Client: The target is a signal transduction histidine kinase dimerisation/phosphoacceptor domain-containing protein from a Chloroflexota bacterium.

Target sequence: MSNEPLDLDALTETMRELYDGEGLHWMEKLLHTHVGGPVTALFTQVEIIQRALDRKPEMVPEEVASLKDNVRLASDNIRKIVRALAAATRPPDEE

Starting minibinder: SKREFLLSFLEANADGLDLTDRDYRRIARAIADPGASAADIRRALEAAGDSEQIKQFIKLVELVLN

The predicted pose of the binder on its target:
């Protein structure tokens, strides 16, 4: 099992082959807002915690709790996007 | 330096912060200004939005500069 990063060039080529540009643009906006933004917040929070351990250790417990909440939010957003994609591949009357 | 770190962090995370070009330049200018306080930088960030990533960057600015 490989944990290697995604190959951007290969992913881009596949997306161009499989999807039209209007759908890709909409998906870009969706992922940016509901995944990219929240992940940037998580990255920033890790930096905050690393610095707070030395300079303001009293803030660390609250910041860790906030980090856990924000991880849950990002995970929930990804789960919803995946479920929506799966549901969209099925005819509506199967529900 | 502290301000150089913050500028580098802003540049690396500009896409995720979802800033307009105008807001990006205003924030970068505030960070680069040695006379600007953390409060001045916070105000520039708050003017750009109220997203969680903006709120977290404000916390980082305050922690680094104070």

Consultant: Every structure and binding effect discussed here is a computed prediction, and none has been measured.

Client: The first candidate has V64->K, in the binder's fourth helix. What happens?

Consultant: It is predicted to impair binding severely. V64 rests against the target's R51, and with lysine the binder has no reliable placement. A positive charge probably sits badly beside the target's R51 and R55. The starting design remains the template, the best so far, on which each candidate is built and judged.

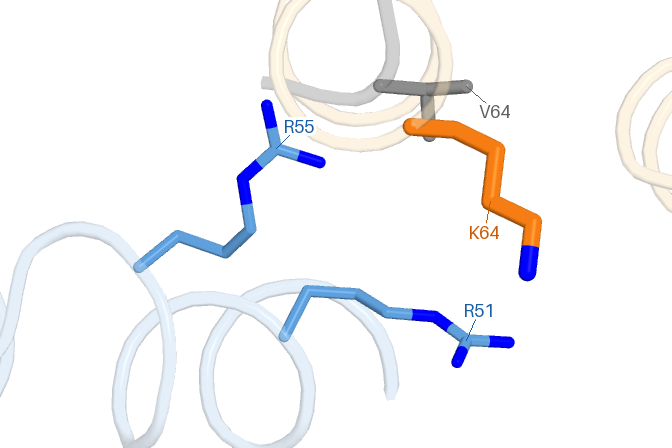
V64->K beside target R51 and R55, with the old side chain gray, the new one orange and target residues blue. Dashes in these pictures mark polar contacts in a single prediction; a bond that most other predictions lack is treated as absent in the text.

Client: What about F5->S with L63->E?

Consultant: The pair gives a predicted loss. F5, in the first helix, lies against target E47 and R51, while L63 nestles among target I48, R51, A52 and K56. The candidate's position on the target becomes uncertain. Both edits remove hydrophobic surface, so either could be responsible.

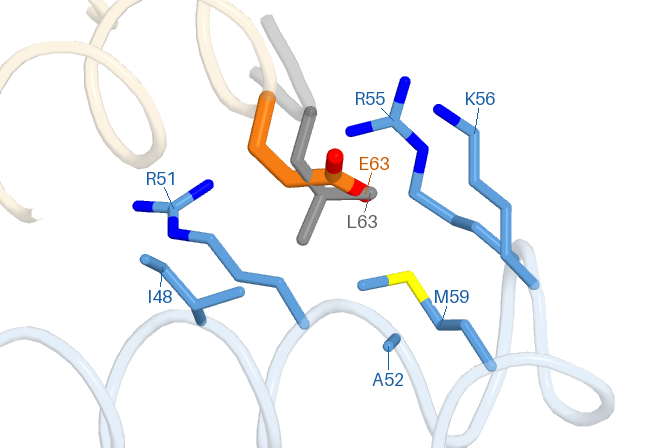
L63->E with target I48, R51, A52, R55, K56 and M59.

Client: And K2->D, near the start of the first helix?

Consultant: That is predicted to improve binding. K2 puts a positive charge near the target's R55, whereas aspartate forms a salt bridge with it. The binder's K59 also gains contact with target I48. Relief of the charge repulsion is a likely reason for the gain, and D2 joins the template.

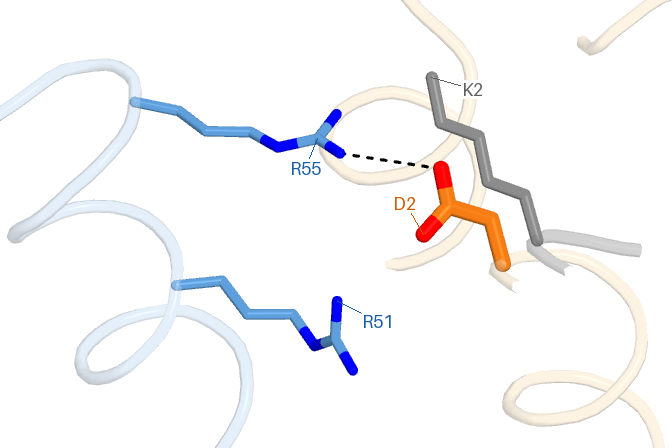
K2->D near target R51 and R55.

Client: How does D18->G with Q56->M fare?

Consultant: It brings a predicted gain. Loop position 18 only grazes target H32, before and after. In the fourth helix, methionine keeps glutamine's contacts with target A41, T44 and Q45 and also reaches I48, although the binder's E52 loses its hydrogen bond to target N70. A flexible, nonpolar chain plausibly suits that patch, but glycine may contribute too. Both edits enter the template.

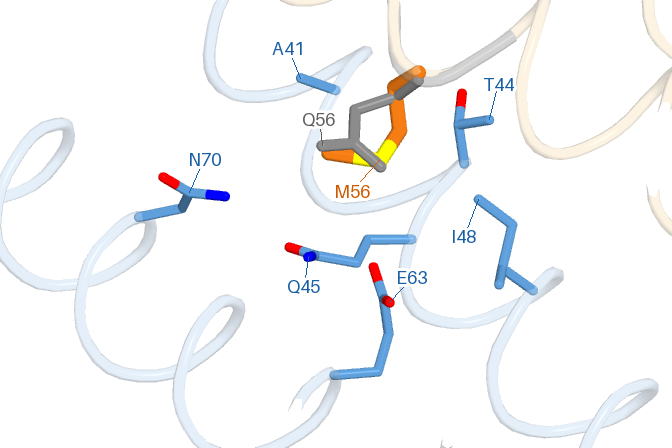
Q56->M with target A41, T44, Q45, I48, E63 and N70.

Client: What do F9->M and M56->K do together?

Consultant: The predicted loss is large. F9, in the first helix, covers target F43, T44 and E47, and M56 spans the patch from A41 to I48. With both replaced, no dependable binding arrangement emerges. Losing the ring could hurt, as could burying a charge, and this candidate cannot separate the two.

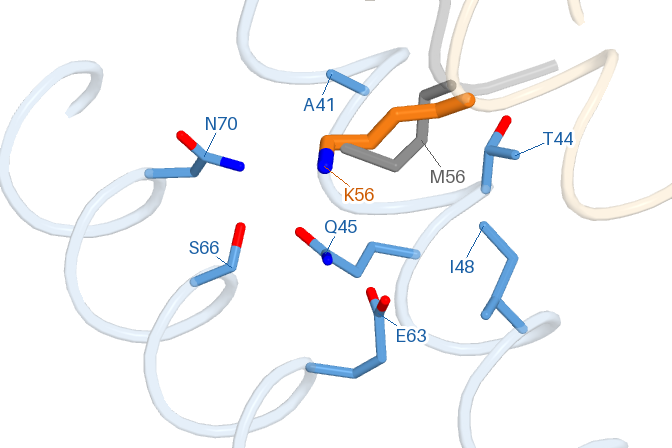
M56->K amid target A41, T44, Q45, I48, E63, S66 and N70.

Client: Suppose we take M56->T and V64->Y.

Consultant: Together they are predicted to impair binding. Threonine retains target T44 and Q45 but misses A41 and I48, perhaps because it is too short. Tyrosine still leans on target R51, and its backbone hydrogen bond moves there from R55. The binder's F57 gains contact with target T44, but F5 leaves target R51, and D15 and L63 lose backbone hydrogen bonds to target H32 and R55, respectively.

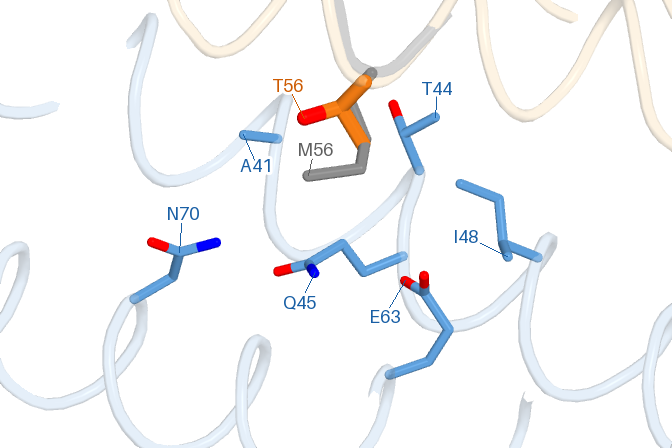
M56->T alongside target A41, T44, Q45, I48, E63 and N70.

Client: How about L17->A with E52->K?

Consultant: The result is a predicted loss. L17, in the first helix, sits against target T40, which alanine scarcely reaches. In the fourth helix, lysine comes closer to target A41 than glutamate does and hydrogen-bonds to target N70. The lost leucine packing may outweigh those additions, though neither edit is seen alone.

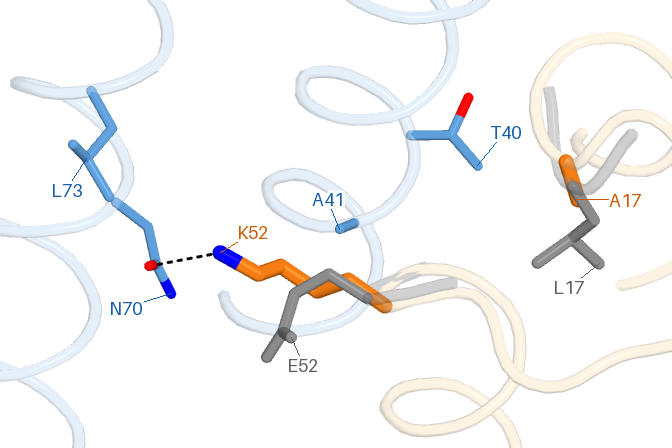
E52->K and L17->A with target T40, A41, N70 and L73.

Client: What does F9->H do?

Consultant: Binding is predicted to improve. Histidine keeps a ring against target F43 and T44 and adds a hydrogen bond to T44. Contact with target E47 disappears, as does the backbone hydrogen bond from the binder's L63 to target R55. A ring with polar nitrogens seems well matched to a phenylalanine beside a hydroxyl group. The template now carries H9.

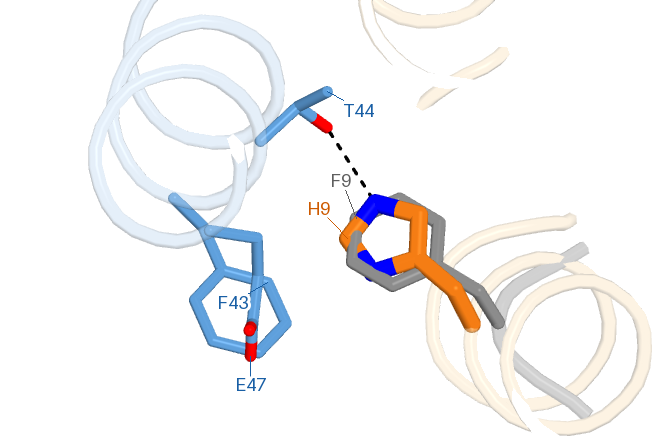
F9->H facing target F43, T44 and E47.

Client: And L63->K?

Consultant: This edit is predicted to impair binding. Leucine fits against target I48, R51 and A52, but lysine abandons them for target M59. The binder also loses the salt bridge from D2 to target R55, the contact of F5 with target R51, and the backbone hydrogen bond from V64 to target R55. A charged side chain appears to be a poor substitute for leucine's nonpolar fit.

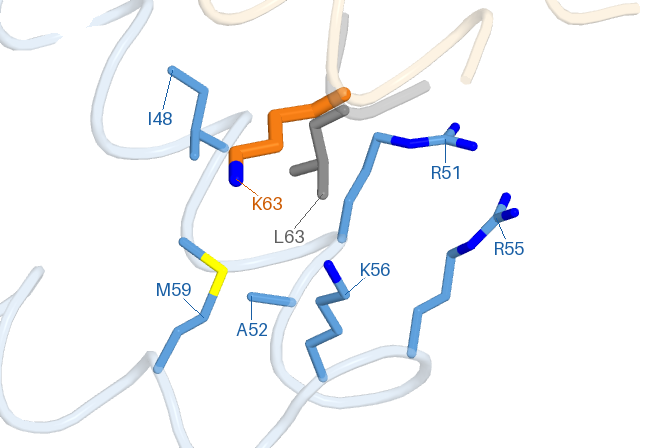
L63->K among target I48, R51, A52, R55, K56 and M59.

Client: What comes of M56->I with V64->I?

Consultant: A large predicted loss. Isoleucine at 56 meets target A41, T44 and Q45 but not I48, while at 64 it preserves valine's contacts with target R51 and R55. The binder's G16 loses a backbone hydrogen bond to target H32, and Q53 leaves target T40. Branching near the backbone may fit poorly at 56, but the contacts do not fully explain so large a drop.

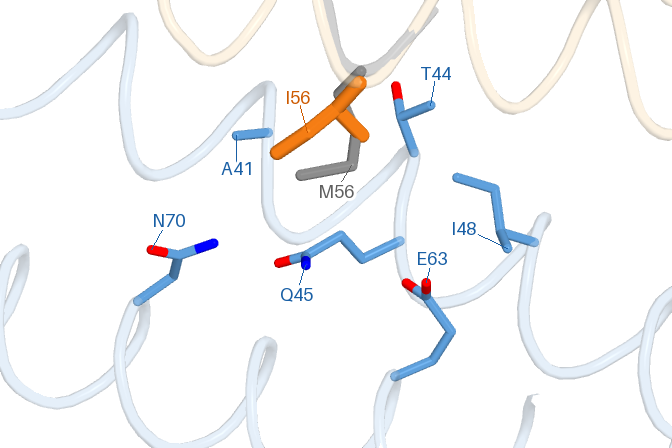
M56->I with target A41, T44, Q45, I48, E63 and N70.

Client: Does D2->S with F57->M make a difference?

Consultant: Predicted binding is essentially unchanged. Serine gives up the salt bridge and only brushes target R55, and position 57, in the fourth helix, has marginal contact with target T44 either way. Unless the edits offset each other, avoiding a positive charge at position 2 seems to matter more than forming the bridge. The template keeps D2 and F57.

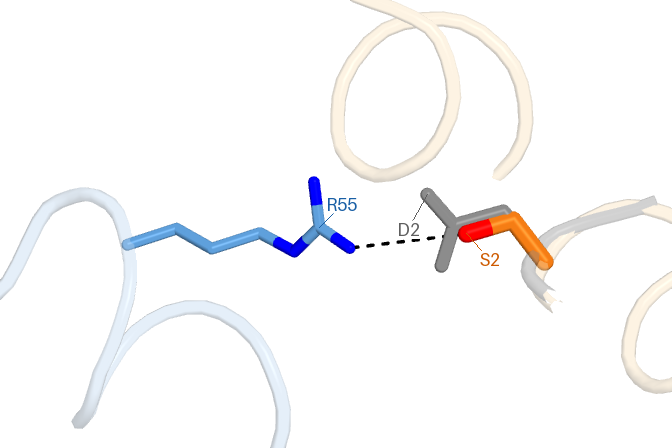
D2->S near target R55.

Client: What about A39->D, in the third helix?

Consultant: There is no appreciable predicted change. Neither alanine nor aspartate makes lasting contact with the target, so the new charge presumably has little to act on. The edit is not carried forward.

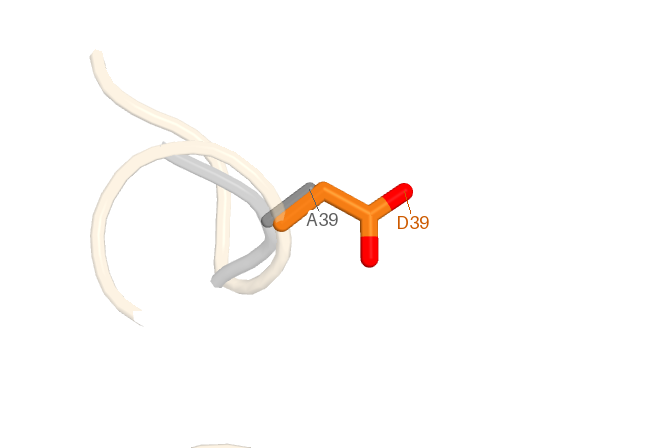
A39->D, with no target residue close enough to be drawn.

Client: How do N13->Q and L63->M perform?

Consultant: They are predicted to impair binding. In the first helix, glutamine meets target T40 and F43 just as asparagine does. Methionine keeps leucine's partners, target I48, R51 and A52, and adds target M59 and a backbone hydrogen bond to R55. These contacts do not explain the loss, and show that touching more of the target need not help.

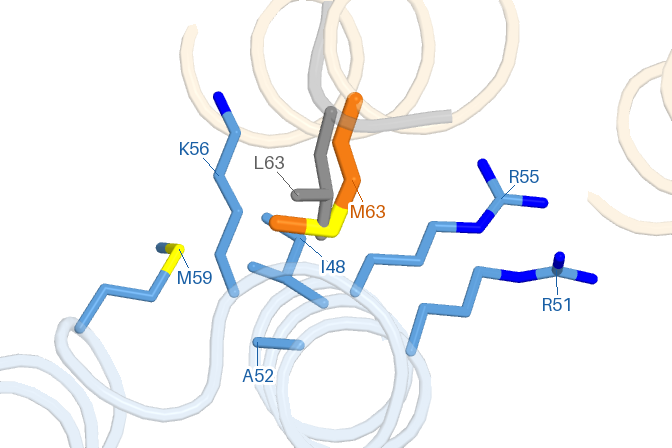
L63->M with target I48, R51, A52, R55, K56 and M59.

Client: And L60->T, in the fourth helix?

Consultant: That edit alone gives a large predicted loss. L60 lies against target T44, E47 and I48, in the middle of the interface, and with threonine the binder finds no convincing position. The shorter, more polar side chain probably leaves a gap where leucine supplies hydrophobic packing.

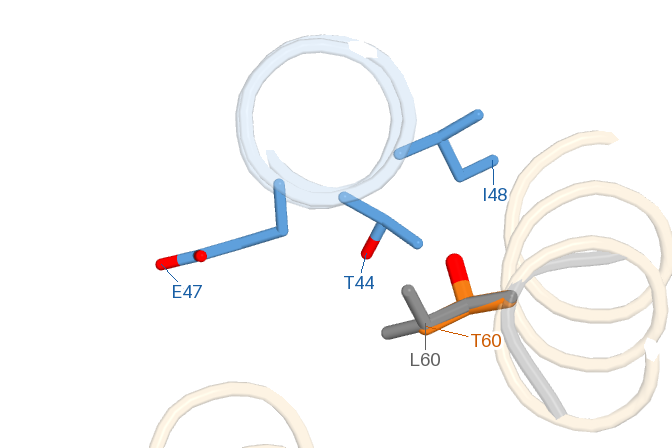
L60->T, laid onto the earlier design's pose, with target T44, E47 and I48.

Client: What if H9->F is combined with M56->Q?

Consultant: Restoring these starting residues brings a predicted loss. Phenylalanine regains target E47 but cannot hydrogen-bond to T44, and glutamine holds target T44 and Q45 without A41 or I48. The binder's L63 recovers its backbone hydrogen bond to target R55, while G16 loses its bond to target H32. This agrees with the earlier gains, without showing how much each edit costs.

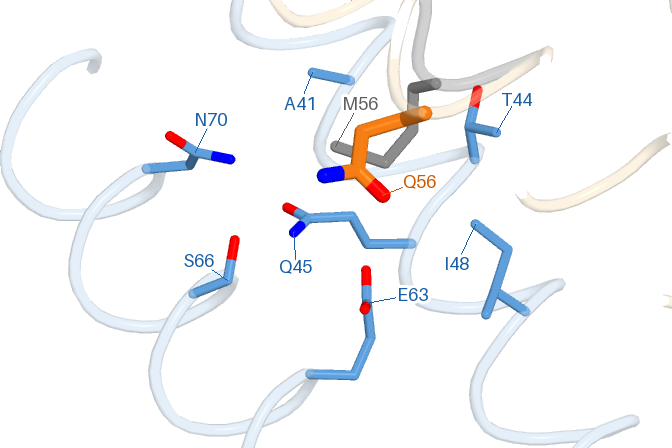
M56->Q amid target A41, T44, Q45, I48, E63, S66 and N70.

Client: How does K59->L turn out?

Consultant: Binding is predicted to weaken. The binder's K59, in the fourth helix, lies along target I48 and forms a salt bridge with target E63. Leucine cannot make that bridge and hardly reaches I48. Lysine seems to serve twice here, packing with its long carbon chain and pairing with its charged tip.

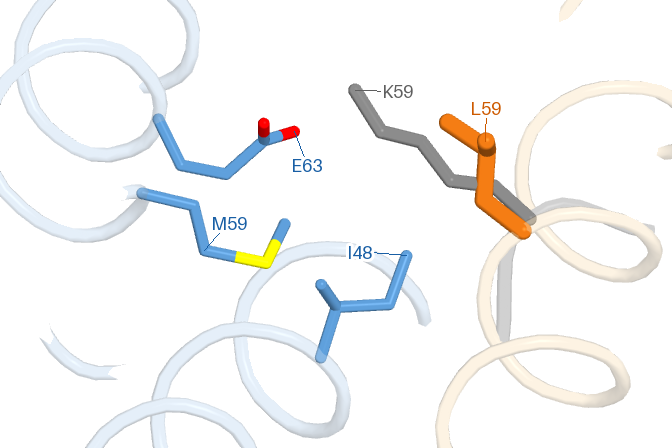
K59->L near target I48, M59 and E63.

Client: What about D2->K with M56->Q?

Consultant: The combination is predicted to impair binding. Lysine replaces the salt bridge to target R55 with a like charge, and glutamine keeps target A41, T44 and Q45 but lets go of I48. The binder's N66 gains a backbone hydrogen bond to target R55, apparently too little to compensate. Either edit may contribute.

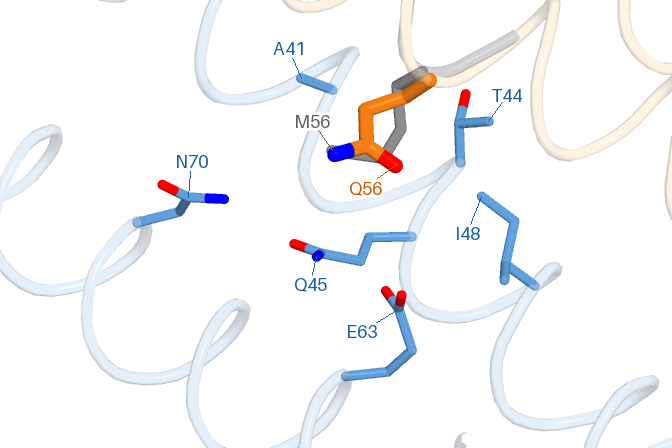
M56->Q beside target A41, T44, Q45, I48, E63 and N70.

Client: And L63->I with V64->I?

Consultant: The outcome is a predicted loss. Isoleucine at 63 keeps target I48 and R51, trades A52 for M59, and adds a backbone hydrogen bond to target R55. Position 64 keeps its contacts with target R51 and R55. Side-chain shape may matter at either position, but the contacts do not settle the cause, and the template stays as it is.

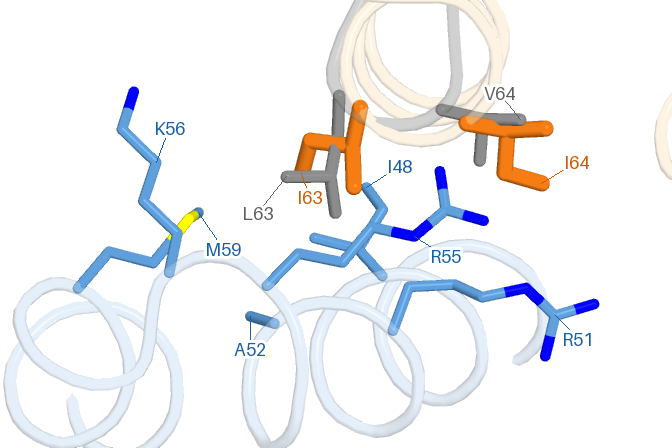
L63->I and V64->I with target I48, R51, A52, R55, K56 and M59.

Client: Which design is best overall?

Consultant: The template carrying K2->D, F9->H, D18->G and Q56->M. It shows a large predicted gain over the start, and its interface is modelled with confidence.

Final sequence: SDREFLLSHLEANADGLGLTDRDYRRIARAIADPGASAADIRRALEAAGDSEQIKMFIKLVELVLN

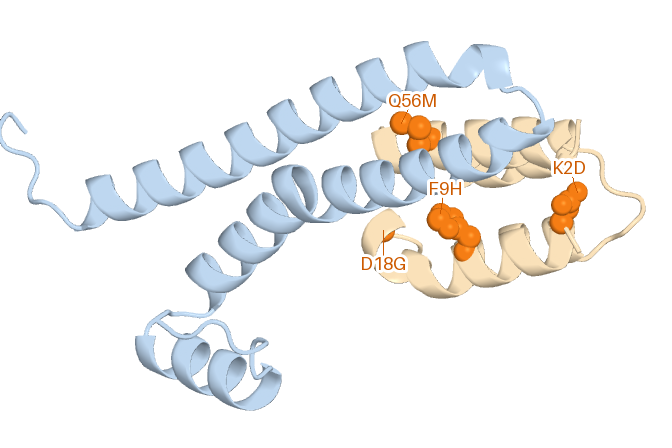
The final complex, with the target pale blue, the binder pale orange and side chains that differ from the start as orange spheres.

Client: What does this target want from a binder?

Consultant: The predictions favor a binder whose first and fourth helices cover the target's helical face from T40 to R55. On the fourth helix, they favor leucine at 60 against target T44, E47 and I48, leucine at 63 against I48, R51 and A52, and valine at 64 beside R51. Lysine suits 59, where it pairs with target E63. Long, unbranched methionine appears to suit 56 by reaching target I48, though every edit there comes paired with another.

On the first helix, they favor histidine at 9 for its ring and its hydrogen bond to target T44, and aspartate or possibly neutral serine at 2, near target R55. The binder's F5, N13, L17 and Q53 supply further packing, and the backbone at 15 and 16 hydrogen-bonds to target H32.

The predictions disfavor positive charge at binder positions 2, 63 and 64, a small polar residue at 60, and losing the lysine at 59. Even conservative swaps at 56, 63 and 64 appear only in candidates with predicted losses, so hydrophobic character alone seems insufficient without the matching shape.